# Designing a minibinder against OstA

The target is the organic solvent tolerance protein OstA from Cyanobacteriota.

Target sequence: MMVPALLTTLGVTAFAEESQPAGELITIESDQQAADNTTGVVTASGNVRLVHADRGVVATGRQAQYFTKEDRIVLSGDVDVVQEDGNALRADRVVYWLGEDRVQATPLAGEQVFSRWLLKNQETPSANP

Starting binder sequence: NEQYMPIFVSVNDDGNIVVNVKFEGVDEVYRYEIDPDENPDVEAAIARYIEEAIAAYRAAQAQ

Predicted structure:
Amino acid sequence: MMVPALLTTLGVTAFAEESQPAGELITIESDQQAADNTTGVVTASGNVRLVHADRGVVATGRQAQYFTKEDRIVLSGDVDVVQEDGNALRADRVVYWLGEDRVQATPLAGEQVFSRWLLKNQETPSANP
Amino acid sequence: NEQYMPIFVSVNDDGNIVVNVKFEGVDEVYRYEIDPDENPDVEAAIARYIEEAIAAYRAAQAQ
Repeated sequence: MMVPALLTTLGVTAFAEESQPAGELITIESDQQAADNTTGVVTASGNVRLVHADRGVVATGRQAQYFTKEDRIVLSGDVDVVQEDGNALRADRVVYWLGEDRVQATPLAGEQVFSRWLLKNQETPSANP
Repeated sequence: NEQYMPIFVSVNDDGNIVVNVKFEGVDEVYRYEIDPDENPDVEAAIARYIEEAIAAYRAAQAQ
């Protein structure tokens, strides 16, 4: 695949010291789910809604795969991700590496990746006094 | 109160990456085009242009 990665640095909260997977706080709703306990992969299909409570993230898409042993989530198909801070991402495919707090988004061919970031207020910097 | 920054990234017909950075409430759009043959680290180029757009926006607001 030589399509350039349309990487968005969606709200890098530099909090990767405790790489305890937050799997206990990730919930997935879907029309169909399958779990493979040997590989640790959960596959969700149809009207997928994923909530990552520790990050305040809600994501939706047509399919999700949660690779629990790799701390990696792959959502695909009309992916919409919203964080409680108001940050947002829309793409065809989103890969999230939980342990690295890294996100990669990919559009469908001929489409675009959209993101919306809250720009921290700079008029009132945490200046002196 | 809050300033949101919509960003659109796509690939045009020439195979170049187009980055459009907007600031909500402002008509100006900051558009950048990246040739992947001339920019082997496309991810870094996108990030650099986003930071450039933020700096330009902040400079214009100080006006």

All structures and effects of substitutions here come from computer prediction, not measurement.

## The binder's helix

Problem: In the binder's helix, Glu43 forms a salt bridge with target Arg102, and Ile46 grazes target Leu7. Do lysine in place of Glu43 and arginine in place of Ile46 weaken or strengthen binding?

Solution: They weaken predicted binding, and the binder cannot be placed with confidence. Positive charge near target Arg102 may be repelled, though either substitution could be responsible.

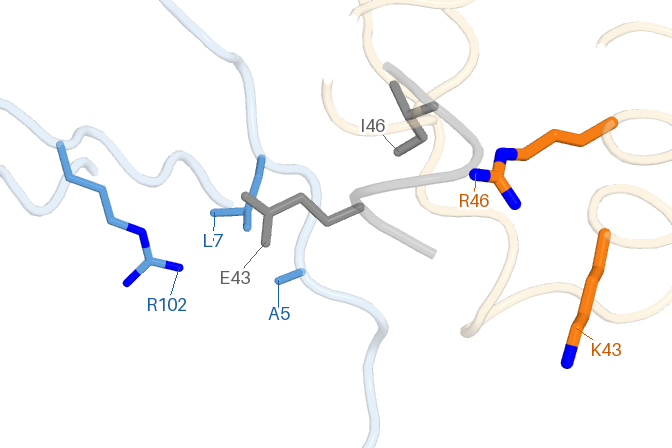
Lysine replacing Glu43 and arginine replacing Ile46, overlaid on the earlier pose near target Leu7 and Arg102, with old side chains gray, new ones orange and target residues blue. The close-ups each come from a single predicted structure, whose polar contacts are dashed; the text counts only contacts that most of the models share.

Problem: Consider isoleucine in place of Glu43 alone, a hydrocarbon where the acid meets target Arg102. Is it worth making?

Solution: Probably not; binding is predicted to fall. Again no reliable pose emerges, suggesting that losing the acid is costly even without reversing its charge.

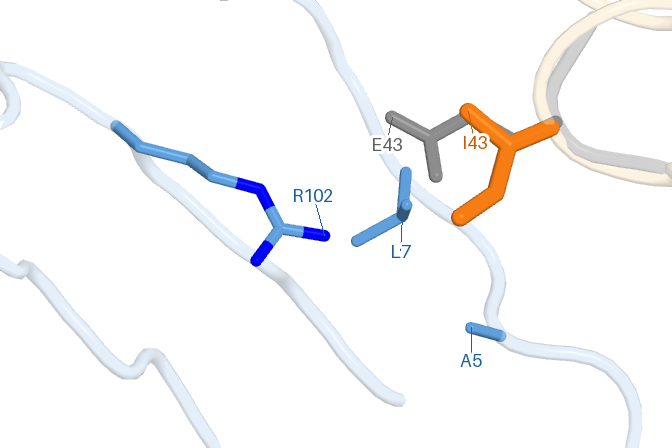
Isoleucine replacing Glu43, overlaid on the earlier pose near target Leu7 and Arg102.

Problem: Binder Arg58 brushes target Leu119, Lys120 and Gln122. What does histidine in place of Arg58, with glutamine in place of the salt-bridging Glu43, do to affinity?

Solution: It lowers predicted affinity and leaves the pose uncertain. Glutamine keeps roughly glutamate's shape, so charge may be what matters, though histidine could contribute. The starting design remains the running best.

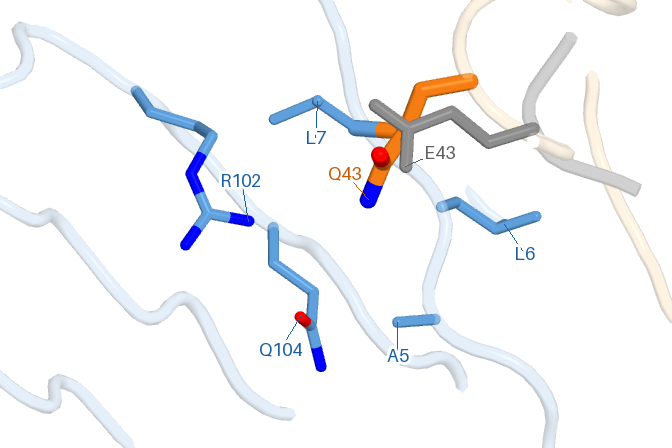
Glutamine replacing Glu43, with target Arg102 and Gln104.

## The first strand and nearby loops

Problem: Binder Glu2 rests against target Leu118, and binder Phe8 against target Gln112 and Phe114. Would arginine in place of Glu2 and tyrosine in place of Phe8 help or hurt?

Solution: Help, greatly, by prediction, and this becomes the running best. Both positions keep their contacts, Arg2 adds a hydrogen bond to the backbone of target Asp85, and binder Ile50 now meets target Leu10. Arginine plausibly suits that acidic neighbor better than glutamate, but tyrosine's share cannot be separated.

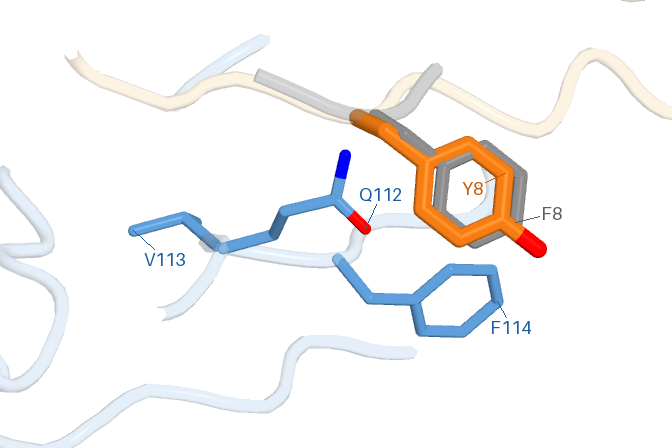
Tyrosine replacing Phe8, with target Gln112 and Phe114.

Problem: Binder Met5 pairs backbones with target Trp117, and binder Glu24 forms a salt bridge with target Arg116. Do valine in place of Met5 and glutamine in place of Glu24 weaken or strengthen binding?

Solution: They sharply weaken predicted binding, with no dependable pose. Valine's shorter reach, glutamine's lack of charge, or both may be responsible.

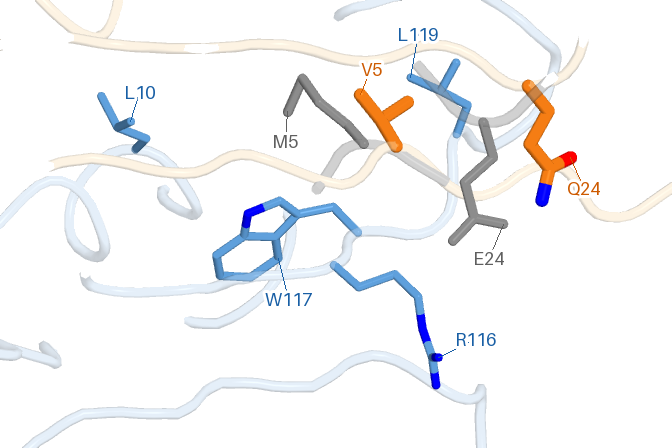
Valine replacing Met5 and glutamine replacing Glu24, with target Arg116 and Trp117.

Problem: Binder Gln3 lies against target Leu119, their backbones hydrogen-bonded. Is valine in place of Gln3 worthwhile, together with asparagine in place of Glu24, the partner of target Arg116?

Solution: Probably not; a steep fall is predicted, and the binder's placement becomes unclear. Asparagine cannot form the salt bridge, and branched valine may fit the loop poorly.

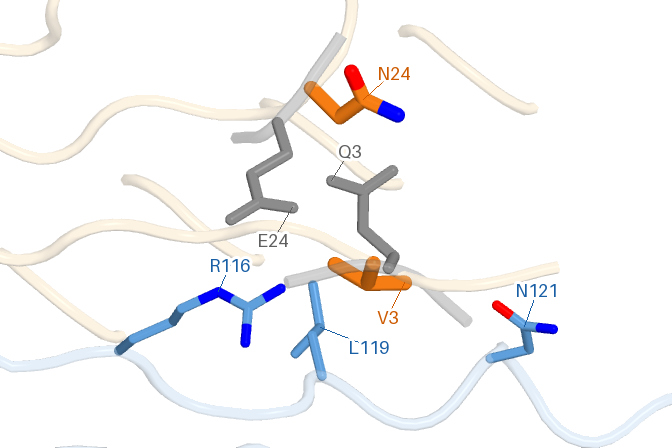
Valine replacing Gln3 and asparagine replacing Glu24, overlaid on the earlier pose near target Arg116 and Leu119.

Problem: What happens to affinity with arginine in place of Gln3, beside target Leu119, and leucine in place of Glu43, the partner of target Arg102?

Solution: Computed affinity drops a long way, and no convincing pose remains. This fits the earlier losses of Glu43, although Arg3 may add to the damage.

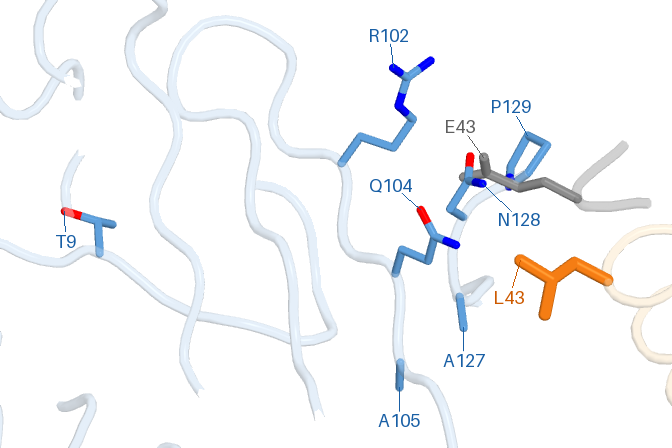
Leucine replacing Glu43, with target Arg102 and Gln104.

Problem: Binder Tyr4 hydrogen-bonds to the backbone of target Asp85 and nestles against target Gly86, Arg116 and Leu118. Binder Arg58 now bonds to the backbone of target Lys120 and touches target Gln122. Would valine in place of Tyr4 and histidine in place of Arg58 help or hurt?

Solution: Hurt, badly, in a prediction that settles on no clear pose. Both replacements are shorter and probably cannot reach those backbones, and valine also gives up the ring's broad surface.

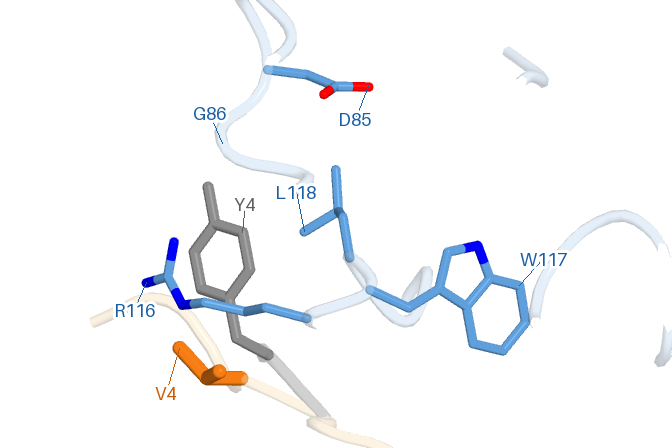
Valine replacing Tyr4, overlaid on the earlier pose near target Asp85, Gly86, Arg116 and Leu118.

Problem: Does arginine in place of Gln3 alone, next to target Leu119, weaken or strengthen binding?

Solution: It weakens modelled binding. The backbone hydrogen bond survives, but this residue's packing against target Leu119 disappears, as does the bridge from binder Glu24 to target Arg116. The loss is milder than when Glu43 also changes, again pointing to that acid's value.

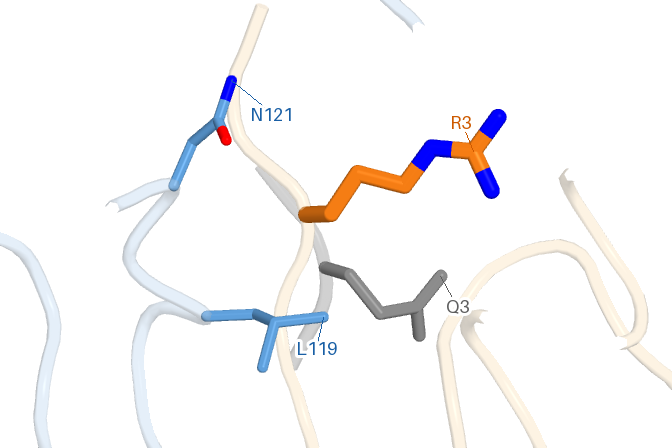
Arginine replacing Gln3, with target Leu119 and Asn121.

Problem: Binder Tyr8 covers target Gln112 and Phe114, while binder Arg58 holds the backbone of target Lys120. Are phenylalanine in place of Tyr8 and alanine in place of Arg58 worth making?

Solution: Probably not; binding is expected to fall heavily. Phe8 keeps the ring's contacts, but Ala58 makes no lasting contact. Binder Glu24 also loses its salt bridge, and binder Ile50 leaves target Leu10. The contacts cast suspicion on losing Arg58, without excluding a role for tyrosine's hydroxyl.

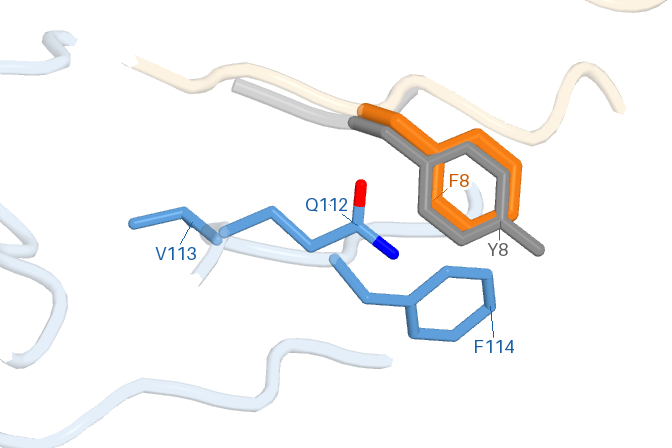
Phenylalanine replacing Tyr8, with target Gln112 and Phe114.

Problem: Binder Val9 pairs backbones with target Val113. What does alanine in place of Val9 do to affinity?

Solution: It raises predicted affinity, giving a new running best. Ala9 retains the backbone bond and gains contact with target Leu6. Valine usually favors strands more, but here a smaller side chain may let the target approach more closely.

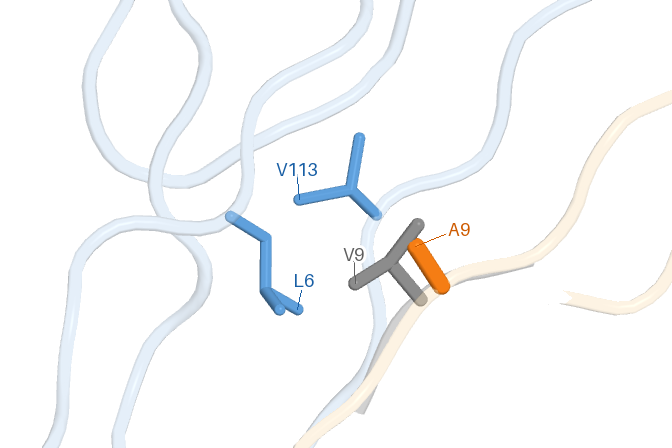
Alanine replacing Val9, with target Leu6 and Val113.

Problem: Binder Tyr4 sits among target Asp85, Gly86, Arg116 and Leu118, and binder Phe23, on the second strand, leans on target Leu119. Would methionine in place of Tyr4 and aspartate in place of Phe23 help or hurt?

Solution: Hurt; a large loss is predicted, without a trustworthy pose. Methionine lacks tyrosine's ring and hydroxyl, and aspartate brings charge to a hydrophobic contact. Either could explain it.

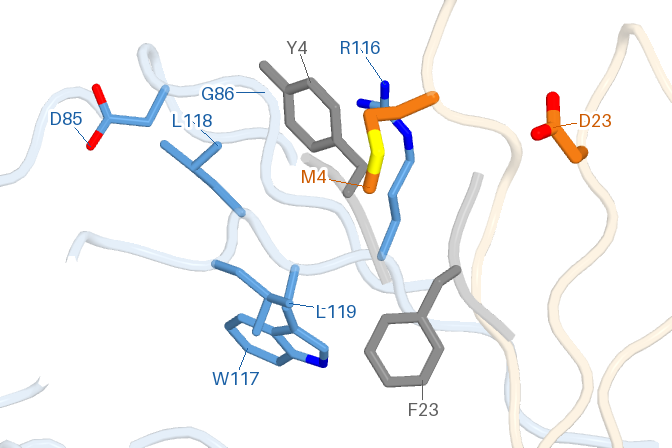
Methionine replacing Tyr4 and aspartate replacing Phe23, overlaid on the earlier pose near target Asp85, Leu118 and Leu119.

## The periphery

Problem: Neither binder Asp13, in a loop, nor binder Val42, in the helix, consistently touches the target. Do glutamate in place of Asp13 and threonine in place of Val42 weaken or strengthen binding?

Solution: They strengthen predicted binding, and both join the running best. Neither new residue engages the target steadily, so the contacts do not explain the gain.

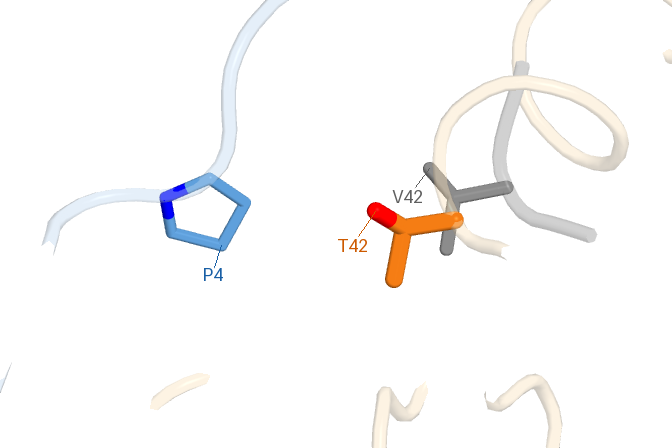
Threonine replacing Val42, with target Pro4.

## Both faces of the paired strands

Problem: Binder Ala9 touches target Leu6 and pairs with target Val113, while binder Arg58 bonds to the backbone of target Lys120. Are aspartate in place of Ala9 and glutamate in place of Arg58 worthwhile?

Solution: Probably not; much weaker binding is predicted, and the pose is unresolved. Aspartate may be poorly tolerated beside leucine, and glutamate cannot donate hydrogen bonds as arginine's side chain does.

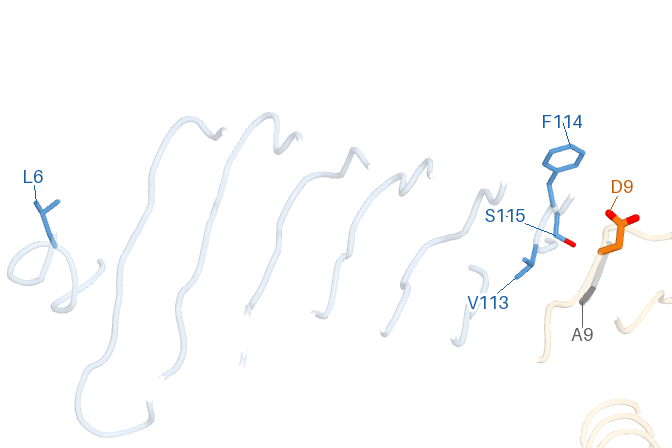
Aspartate replacing Ala9, with target Leu6 and Val113.

Problem: Binder Asn1 has no stable contact, and binder Pro6 only skims target Phe114, Ser115 and Arg116. What do serine in place of Asn1 and glutamate in place of Pro6 do to affinity?

Solution: They raise computed affinity, and both carry forward. Ser1 stays unengaged, while Glu6 lies against target Phe114 and Arg116, and binder Glu24 loses its bridge to that arginine. Position 6 seems the likelier contributor, since removing proline may regularize the strand and an acid suits a basic neighbor.

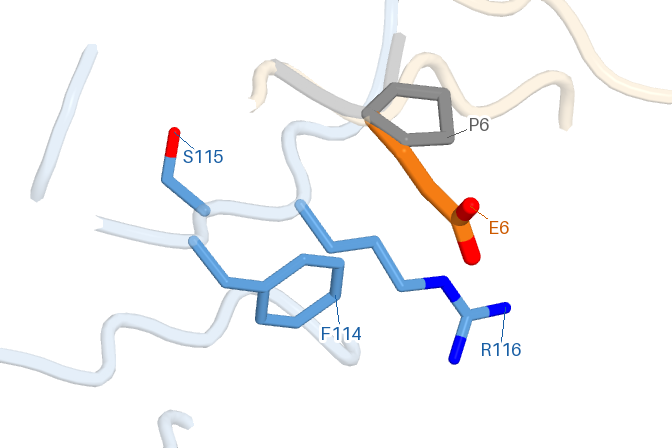
Glutamate replacing Pro6, with target Phe114 and Arg116.

Problem: Binder Met5 pairs backbones with target Trp117 and presses against both it and target Leu119, which binder Ile54 also touches. Would threonine in place of Met5 and methionine in place of Ile54 help or hurt?

Solution: Hurt, severely, by prediction. Both keep their partners, but the binder shifts. Its Tyr4 gains target Trp117, its Phe23 leaves target Leu119, and its Arg58 loses the bond to target Lys120. Side-chain shape here may set the alignment of the wider interface.

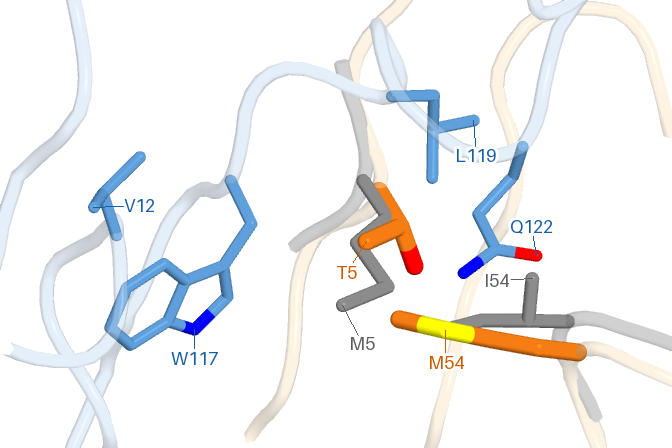
Threonine replacing Met5 and methionine replacing Ile54, with target Trp117 and Leu119.

Problem: Binder Arg2 touches target Leu118 and now holds target Asp85 by both salt bridge and hydrogen bond. Binder Tyr8 covers target Gln112 and Phe114. Do histidine in place of Arg2 and glutamine in place of Tyr8 weaken or strengthen binding?

Solution: They greatly weaken predicted binding. The new residues still touch target Leu118 and Gln112 but miss target Asp85 and Phe114. A long cation and an aromatic ring are removed together, and both may matter.

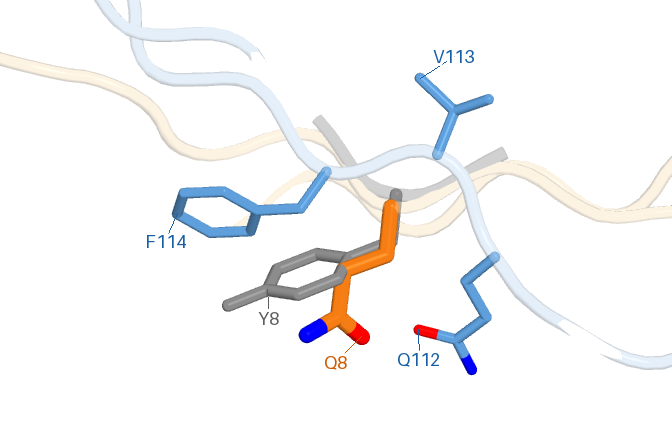
Glutamine replacing Tyr8, with target Gln112 and Phe114.

Problem: Binder Gln3 and Arg58 hydrogen-bond to the backbones of target Leu119 and Lys120, respectively. Are methionine in place of Gln3 and histidine in place of Arg58 worth making?

Solution: Probably not; binding is predicted to decline. Met3 keeps its backbone bond and adds packing against target Leu119, while binder Tyr4 and Ile50 gain target Trp117 and Leu10. However, binder His58 and Arg2 lack the bonds to the target's backbone, and binder Met5 leaves target Leu119. The added packing apparently cannot compensate.

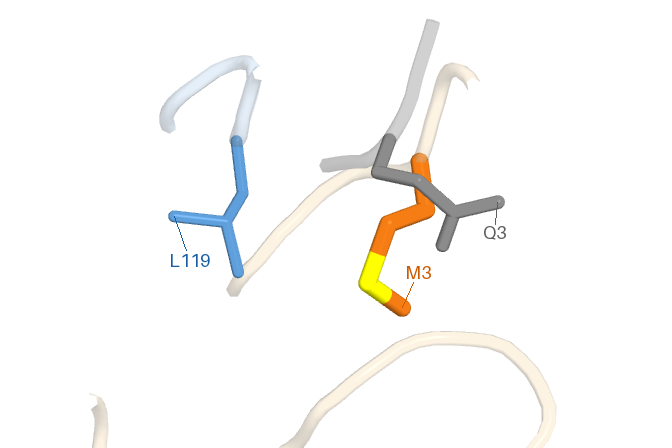
Methionine replacing Gln3, with target Leu119.

Problem: Binder Tyr4 contacts target Asp85, Gly86, Arg116 and Leu118, and binder Glu6 contacts target Phe114 and Arg116. What do isoleucine in place of Tyr4 and proline in place of Glu6 do to affinity?

Solution: They lower predicted affinity steeply, leaving no credible pose. Earlier designs dock with Pro6, so losing tyrosine may be the greater injury.

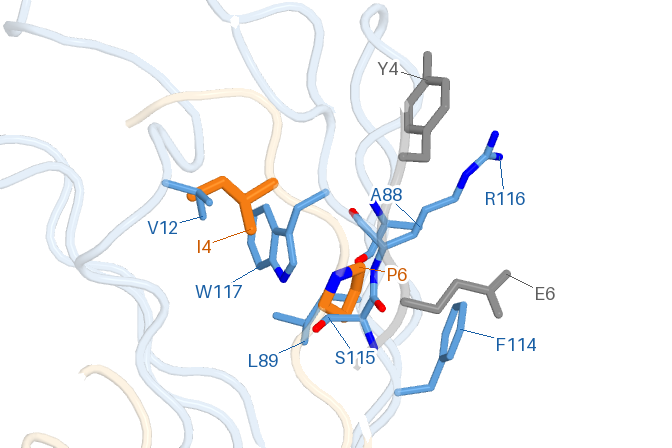
Isoleucine replacing Tyr4 and proline replacing Glu6, overlaid on the earlier pose near target Phe114, Arg116 and Trp117.

## The whole interface

The best design overall carries Ser1, Arg2, Glu6, Tyr8, Ala9, Glu13 and Thr42. Its interface is confidently modelled, and its predicted binding far exceeds the starting design's.

Final sequence: SRQYMEIYASVNEDGNIVVNVKFEGVDEVYRYEIDPDENPDTEAAIARYIEEAIAAYRAAQAQ

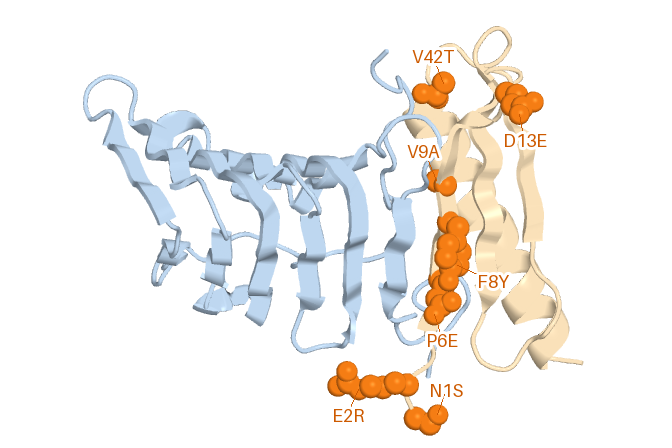
The final complex, with the target pale blue, the binder pale orange and side chains that differ from the start as orange spheres.

The predictions favor a binder whose backbone, at positions 3, 5, 7 and 9, pairs with target Leu119, Trp117, Ser115 and Val113. On one face, they favor arginine at 2 and tyrosine at 4 toward target Asp85 and Leu118, then glutamate at 6 and an aromatic ring at 8 over target Phe114. On the other, they favor glutamine at 3, a small residue at 9, and hydrophobic packing around target Trp117 and Leu119 from binder Met5, Ile7, Phe23, Ile54 and Tyr57.

In the helix, they favor an acid at 43 for target Arg102 and a long hydrogen-bond donor at 58 for the backbone of target Lys120. The salt bridge from binder Glu24 appears dispensable, at least with Glu6 present.

Only positions 3, 9 and 43 are tested singly, so the other preferences are less certain. Within that limit, the predictions argue against removing the acid at 43, placing arginine at 3 or aspartate at 9 or 23, shortening Arg2, Tyr4 or Arg58, and reshaping the binder's hydrophobic contacts around target Leu119.